Student: The target is a DUF488 domain-containing protein from Sulfobacillus: MIIDIYQGRLLDPSPEPKVRRILVDRLWPRGIAKNHPAIHQWMPDVAPSAALRQWYHQNRAEYAIFRDRYRRELADNPAWEILRQIAETTPIMLLTYSRNLEASHVPILRASLNEALTQR

The starting minibinder is: MKSVKEQLLELAIAYKANNSPSNLMAIQDLLYDSGLADPDDEDSLILLEMFGEAVRDEFGLDDPEEELKAFVEKFLEKFRKRRAEYEAEKAAQ

A model of the two together, with the target as the first chain:
């Protein structure tokens, strides 16, 4: 069975019905109410470490290195296992407050989930 | 009247004891409301993330409260220094 994994920016319109909308940023976005209907679950511990994010902030051209380091972090991260288990049974949308979705960790997380789910 | 230092220490104690998103959000709210973290200053947000990670990962329930207090004071200096740098950067635009 193939379960779809979606991605998006929190503030962009999302026409995907019946998905669990999971914010995967380390910090809760300012000005967004805790019970905001666009966010069903917040999983901050699956986001990149602060050290990796600091390094990437100083090395924005090096997305491939950021991706490889982030994937290594996920391998030993209990929050990754929880997210993977949710995705096995539930369509999800991975959300970020980042202005640039494609330069964020979200496509890496989505690709890693797709890889894990197809190897079952 | 609790100072920002006293408030941050109380929230750090709570987050150390229970690493819930709600306890992290309370730390975020204090730092945003006091002006020590600014959503438009990514470096200040990275400091906030470093603070939260360190409280979660480097301090256990059995660690002396004085070590956490010293850690909080050290990070408040980092936040204030970054705020001053950020304000200077904005003024130079």
């Amino acid at each position: 069975m193939i379960i779809d994994i979606y991605q998006g920016r929190l503030l962009d319109p999302s026409p995907e019905p019946k998905v669990r909308r999971i914010l995967v940023d380390r910090l809760w976005p300012r000005g967004i109410a805790k019970n905001h209907p666009a966010i069903h679950q917040w999983m901050p511990d699956v986001a990149p470490s602060a050290a990796l994010r600091q390094w990437y902030h100083q090395n924005r051209a090096e997305y491939a290195i950021f991706r490889d380091r982030y994937r290594r972090e996920l391998a030993d991260n209990p929050a990754w296992e929880i997210l993977r288990q949710i995705a096995e049974t539930t369509p999800i949308m991975l959300l970020t407050y980042s202005r640039n979705l494609e330069a964020s960790h979200v496509p890496i997380l989505r690709a890693s989930l797709n890889e894990a789910l197809t190897q079952r | 009247m609790k100072s920002v230092k006293e408030q941050l220490l109380e929230l750090a104690i709570a987050y150390k004891a229970n690493n819930s998103p709600s306890n992290l959000m309370a730390i975020q709210d204090l730092l945003y409301d006091s002006g020590l973290a600014d959503p438009d200053d990514e470096d200040s947000l990275i400091l906030l993330e470093m603070f939260g990670e360190a409280v979660r990962d480097e301090f256990g329930l059995d660690d002396p409260e004085e070590e956490l207090k010293a850690f909080v004071e050290k990070f408040l200096e980092k936040f204030r220094k970054r705020r001053a740098e950020y304000e200077a950067e904005k003024a130079a635009q």

Tutor: Every structure and outcome here is a model's prediction, untested by experiment.

Student: Binder Ile46 rests against target Arg53, Gln54 and His57. How is binding affected by mutating isoleucine 46 to serine?

Tutor: Negatively, in the prediction, so the starting design remains the current lead. Serine only grazes target Arg53 and Gln54, and binder Met50 loses target Gln54. Serine is probably too small to cover this helix face.

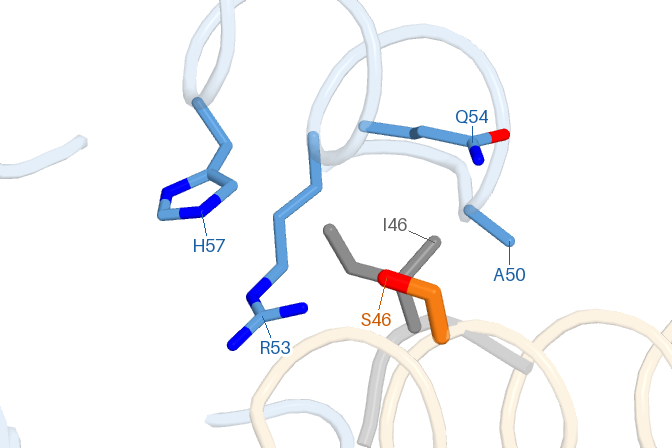
Isoleucine 46 (gray) to serine (orange), with target Arg53, Gln54 and His57 (blue). Dashes in these pictures mark polar contacts in a single prediction; only those that persist from model to model count as bonds in the text.

Student: Binder Asp40, in a loop, has no stable target contact. Would you expect aspartate 40 to glutamate to help engagement?

Tutor: No, predicted engagement seems unaffected. Glutamate finds no lasting partner either, which may be why. Aspartate stays.

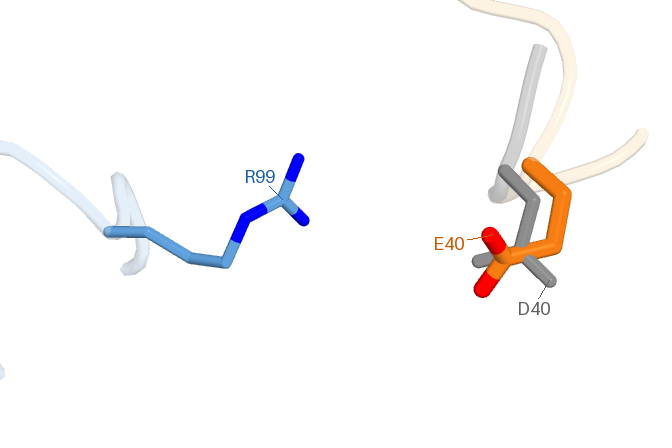
Aspartate 40 to glutamate, with target Arg99.

Student: Binder Leu24 touches target Trp42, while binder Glu53 and Arg56 form salt bridges with target Arg26 and Asp45, respectively. Is combining leucine 24 to phenylalanine, glutamate 53 to histidine and arginine 56 to tyrosine harmful or helpful?

Tutor: Very harmful, apparently: the model finds no reliable binding arrangement. Removing both salt bridges could matter, but no single mutation can be blamed.

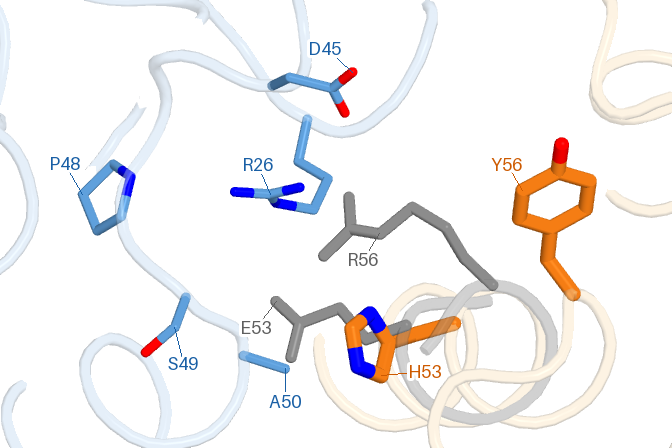
Glutamate 53 to histidine and arginine 56 to tyrosine, with target Arg26, Asp45 and Ala50.

Student: Would isoleucine 46 to arginine, at the contact with target Arg53, Gln54 and His57, make it bind any differently?

Tutor: Yes, much more weakly, by prediction. Arginine still reaches target Gln54 and His57, but binder Glu42 loses target Arg53 and His57. A positive charge probably sits poorly beside the target's arginine.

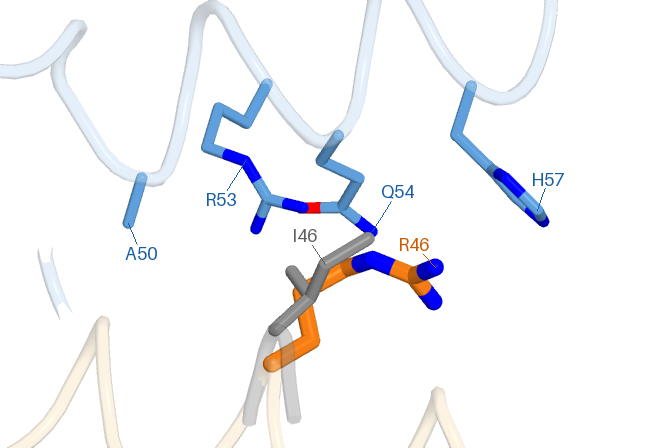
Isoleucine 46 to arginine, with target Arg53, Gln54 and His57.

Student: Binder Asp43 hydrogen-bonds to target His57, and binder Glu49 pairs with target Arg53. Is aspartate 43 to serine with glutamate 49 to tyrosine better, worse or the same?

Tutor: Worse, as modelled. Serine loses its contact, while tyrosine hydrogen-bonds to target Arg53. Binder Glu42 also loses bonds to target His57 and Arg60, so a thinner polar network may be responsible.

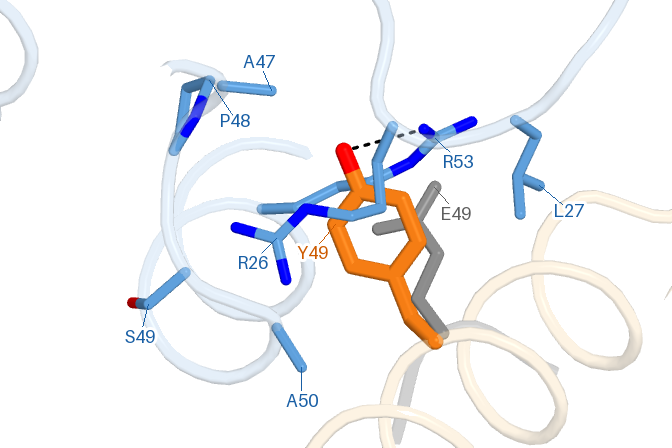
Glutamate 49 to tyrosine, with target Arg26, Leu27, Ala50 and Arg53.

Student: Binder Gln28 hydrogen-bonds to the backbone of target Trp28, and binder Leu45 lies against target Leu27. Would glutamine 28 to isoleucine with leucine 45 to tryptophan loosen the grip?

Tutor: Yes, the predicted grip loosens greatly, leaving no dependable placement. Isoleucine's side chain cannot make that hydrogen bond, and tryptophan may be too bulky.

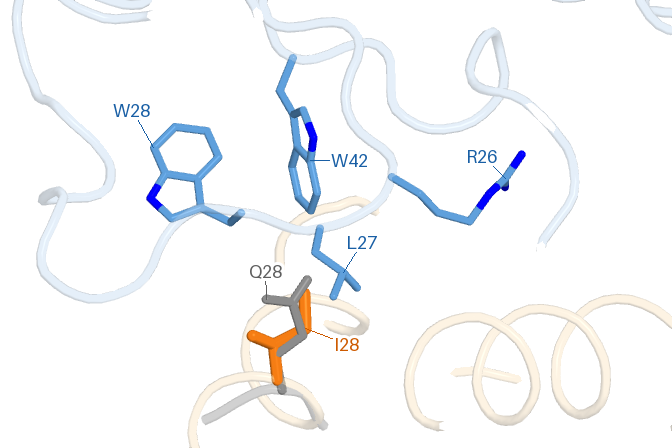
Glutamine 28 to isoleucine, with target Leu27 and Trp28.

Student: How does isoleucine 46 to valine, facing target Arg53, Gln54 and His57, affect binding?

Tutor: Negatively, the model says. Valine keeps only target Gln54. It is just one carbon smaller, which suggests that reach matters alongside hydrophobicity.

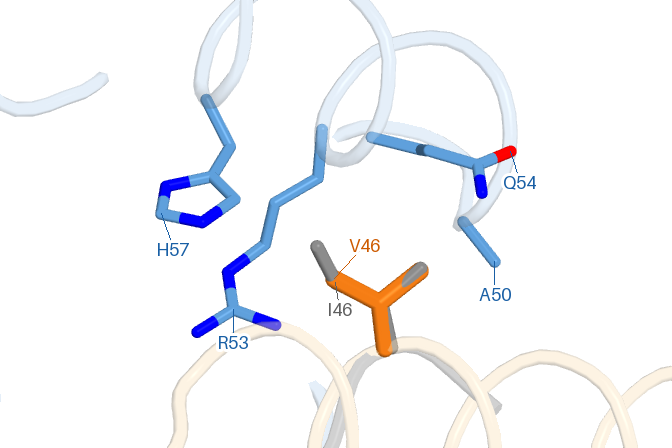
Isoleucine 46 to valine, with target Arg53, Gln54 and His57.

Student: Binder Met25 touches target Trp28, Lys34 and Trp42; binder Gln28, target Leu27 and Trp28; and binder Glu49, target Arg26, Leu27 and Arg53. Should methionine 25 to arginine, glutamine 28 to asparagine and glutamate 49 to alanine help together?

Tutor: Yes, they are predicted to help, and this mutant becomes the current lead. Arginine lies along target Trp28 and Lys34, and alanine meets target Arg26 and Ala50. Asparagine keeps the hydrogen bond to target Trp28's backbone, and binder Tyr32 gains one there. The shorter side chains may let the helices settle closer, though the credit can't be divided.

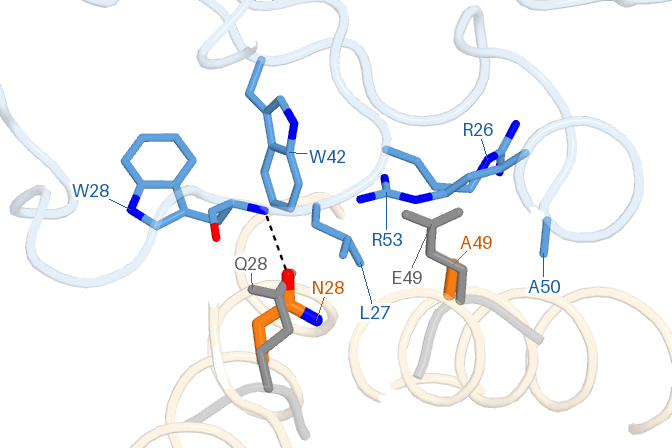
Glutamate 49 to alanine and glutamine 28 to asparagine, with target Arg26, Trp28 and Ala50.

Student: Binder Arg25 now touches target Trp28 and Lys34, and binder Glu42 pairs with target Arg53. Is arginine 25 to asparagine with glutamate 42 to histidine harmful or helpful?

Tutor: Very harmful, by prediction. Asparagine touches target Lys34 and Trp42, histidine loses the salt bridge, and binder Asn28 and Tyr32 lose their bonds to target Trp28. Both binder helices probably lose anchorage.

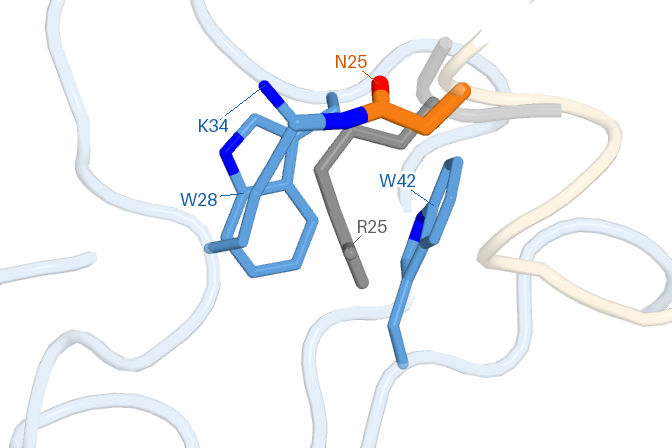
Arginine 25 to asparagine, with target Trp28, Lys34 and Trp42.

Student: Would leucine 45 to lysine, at the contact with target Leu27, change binding?

Tutor: Yes, it is expected to bind far more weakly, with no trustworthy arrangement. Burying a charge against the target's leucine is probably costly.

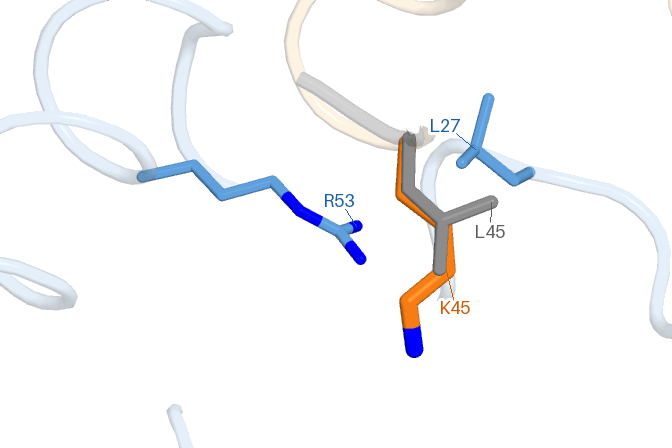
Leucine 45 to lysine, overlaid on the current lead's pose, with target Leu27 and Arg53.

Student: Binder Ile46 still meets target Arg53, Gln54 and His57. Is isoleucine 46 to phenylalanine better, worse or the same?

Tutor: Far worse in the model, which cannot settle on a complex. A rigid ring may not fit where the branched chain does.

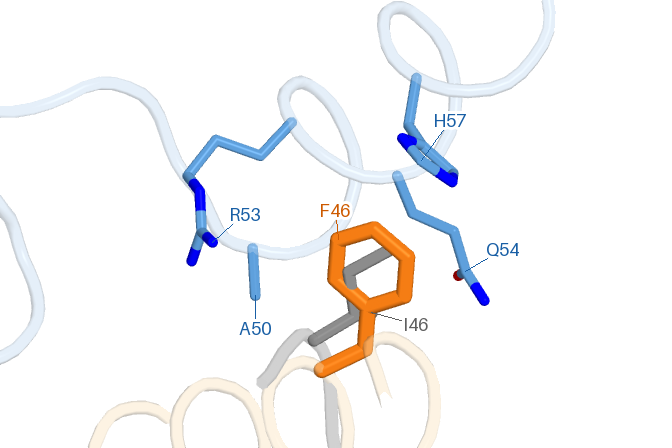
Isoleucine 46 to phenylalanine, with target Arg53, Gln54 and His57.

Student: Binder Leu24 touches target Trp42 and Pro44; binder Leu48, target Leu27; and binder Glu53, target Arg26, Ser49 and Ala50. Would leucine 24 to isoleucine, leucine 48 to isoleucine and glutamate 53 to glutamine cost grip?

Tutor: Yes, the computed grip loosens sharply, and no convincing placement emerges. The lost charge, the altered branching or both could be responsible.

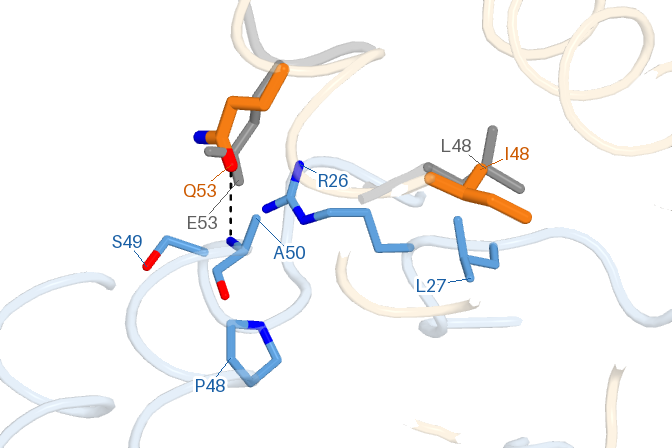
Glutamate 53 to glutamine and leucine 48 to isoleucine, with target Arg26, Leu27 and Ala50.

Student: Binder Pro21 and Leu24 sit against target Trp42, and binder Leu48 against target Leu27. How do proline 21 to alanine, leucine 24 to alanine and leucine 48 to phenylalanine affect binding?

Tutor: Very negatively, as predicted, with the binder's position left uncertain. The alanines may uncover target Trp42, while phenylalanine may crowd target Leu27.

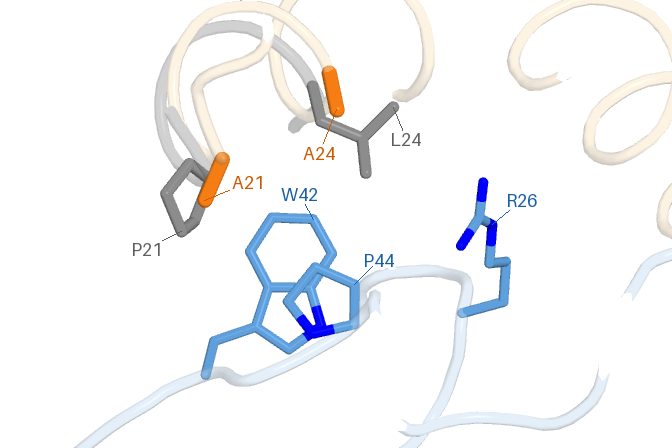
Leucine 24 to alanine and proline 21 to alanine, with target Trp42 and Pro44.

Student: Binder Arg56 pairs with target Asp45 but lies near the similarly charged target Arg26. Would you expect arginine 56 to lysine to help?

Tutor: Yes, it should help, according to the model, and it joins the current lead. Lysine touches target Asp45 without the salt bridge. Although still positive, it no longer sits close to target Arg26, which plausibly eases repulsion.

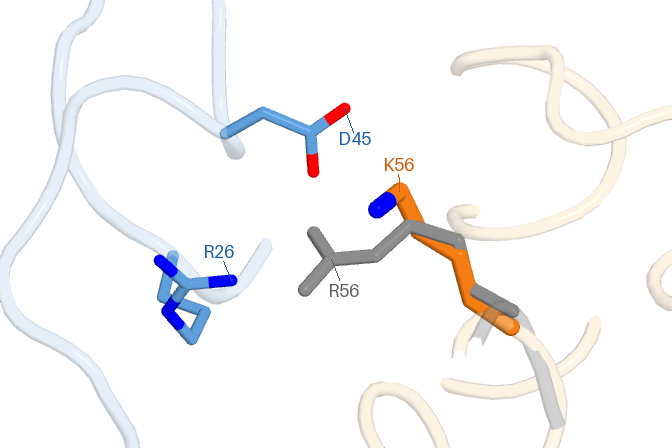
Arginine 56 to lysine, with target Arg26 and Asp45.

Student: Binder Ala37, in a loop, has no regular partner, while binder Glu53 bonds to target Arg26 and the backbone of target Ala50. Is alanine 37 to valine with glutamate 53 to aspartate harmful or helpful?

Tutor: Helpful, the prediction suggests, so both carry forward. Aspartate keeps both bonds, and valine makes no lasting contact. Binder Pro21 gains target Pro44, and binder Asp43 hydrogen-bonds to target His57. The shorter acid may draw the surfaces together, but valine could contribute indirectly.

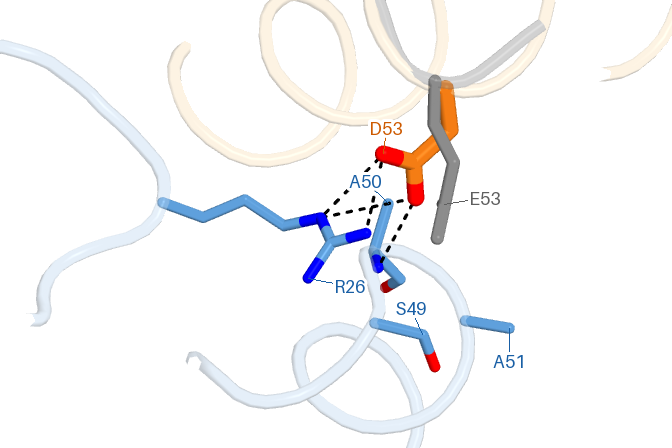
Glutamate 53 to aspartate, with target Arg26, Ser49 and Ala50.

Student: Binder Ile46 covers target Arg53, Gln54 and His57, and binder Met50 covers target Ala50 and Gln54. Would isoleucine 46 to phenylalanine with methionine 50 to glutamate bind any differently?

Tutor: Yes, much more weakly, as modelled. Phenylalanine keeps the same neighbours, but glutamate scarcely reaches target Ala50, and binder Asp43 loses its hydrogen bond. Poor ring fit and lost nonpolar cover may both count.

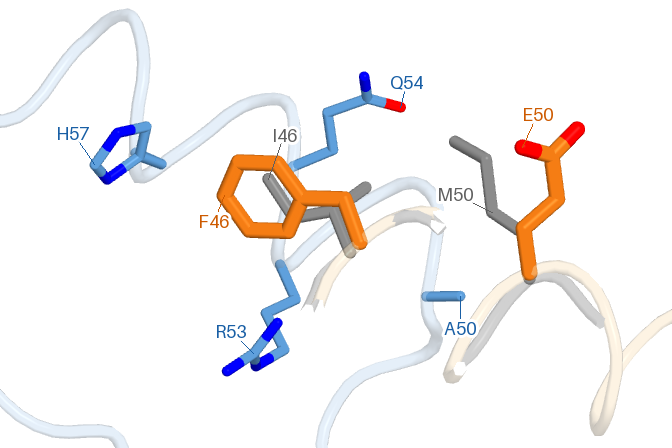
Isoleucine 46 to phenylalanine and methionine 50 to glutamate, with target Ala50, Arg53, Gln54 and His57.

Student: In the current lead, binder Lys56 only brushes target Asp45. Is lysine 56 to histidine better, worse or the same?

Tutor: Worse, by prediction. Histidine brushes that aspartate too, so local contacts don't explain it, though binder Asp43 loses its bond to target His57.

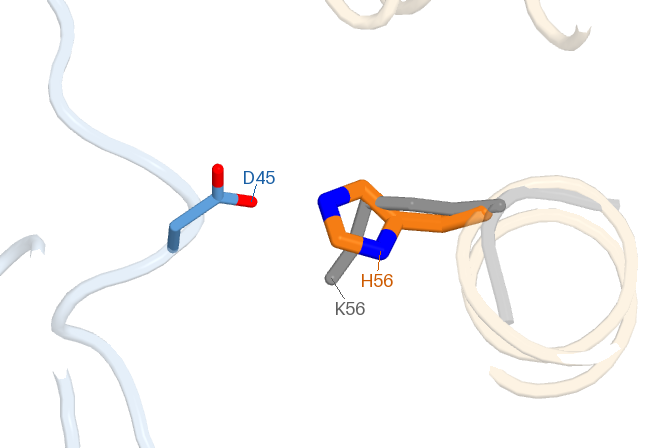
Lysine 56 to histidine, with target Asp45.

Student: Binder Arg25 lies against target Trp28, Lys34 and Trp42, and binder Leu45 against target Leu27. Would arginine 25 to tryptophan with leucine 45 to valine lose grip?

Tutor: Yes, the predicted grip loosens greatly. Tryptophan misses target Trp42, and binder Asn28 no longer nestles against target Trp28, while valine still reaches target Leu27. These modest shifts don't fully explain so large a drop.

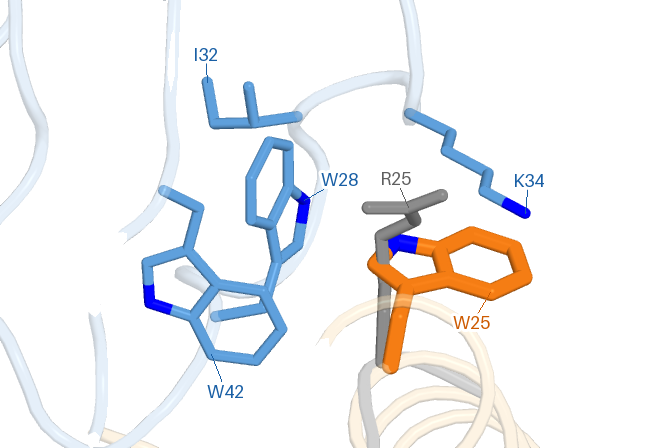
Arginine 25 to tryptophan, with target Trp28, Lys34 and Trp42.

Student: Which design comes out best overall?

Tutor: The current lead, carrying Arg25, Asn28, Val37, Ala49, Asp53 and Lys56, is predicted to bind far better than the start: MKSVKEQLLELAIAYKANNSPSNLRAINDLLYDSGLVDPDDEDSLILLAMFGDAVKDEFGLDDPEEELKAFVEKFLEKFRKRRAEYEAEKAAQ

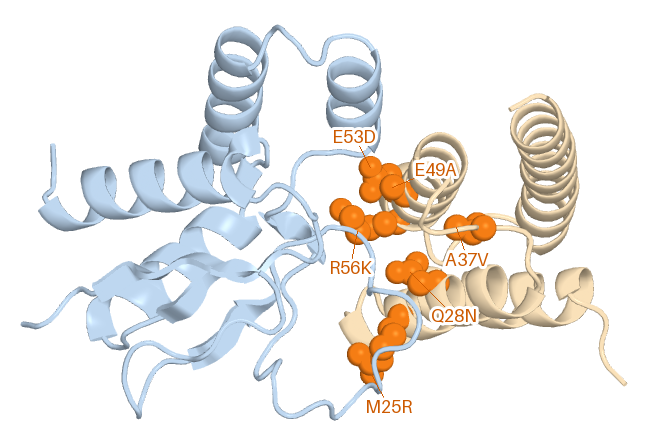
The final complex, with the target pale blue, the binder pale orange and the mutated side chains as orange spheres.

Student: So what does this target want from a binder?

Tutor: The predictions favor closely fitted nonpolar side chains: binder Ile46 and Met50 along the target helix around Gln54, binder Leu45 and Leu48 on target Leu27, and binder Pro21 and Leu24 on target Trp42 and Pro44.

Around these, they favor binder Arg25 against target Trp28, with binder Asn28 and Tyr32 bonding to its backbone, and acids at binder positions 42 and 53 facing target Arg53 and Arg26, respectively. A small alanine suits binder position 49, and lysine suits 56. Many of these preferences rest on combined mutations or contacts alone.

The clearest things to avoid in the binder are a smaller, aromatic or positive residue at 46, lysine at 45 and histidine at 56.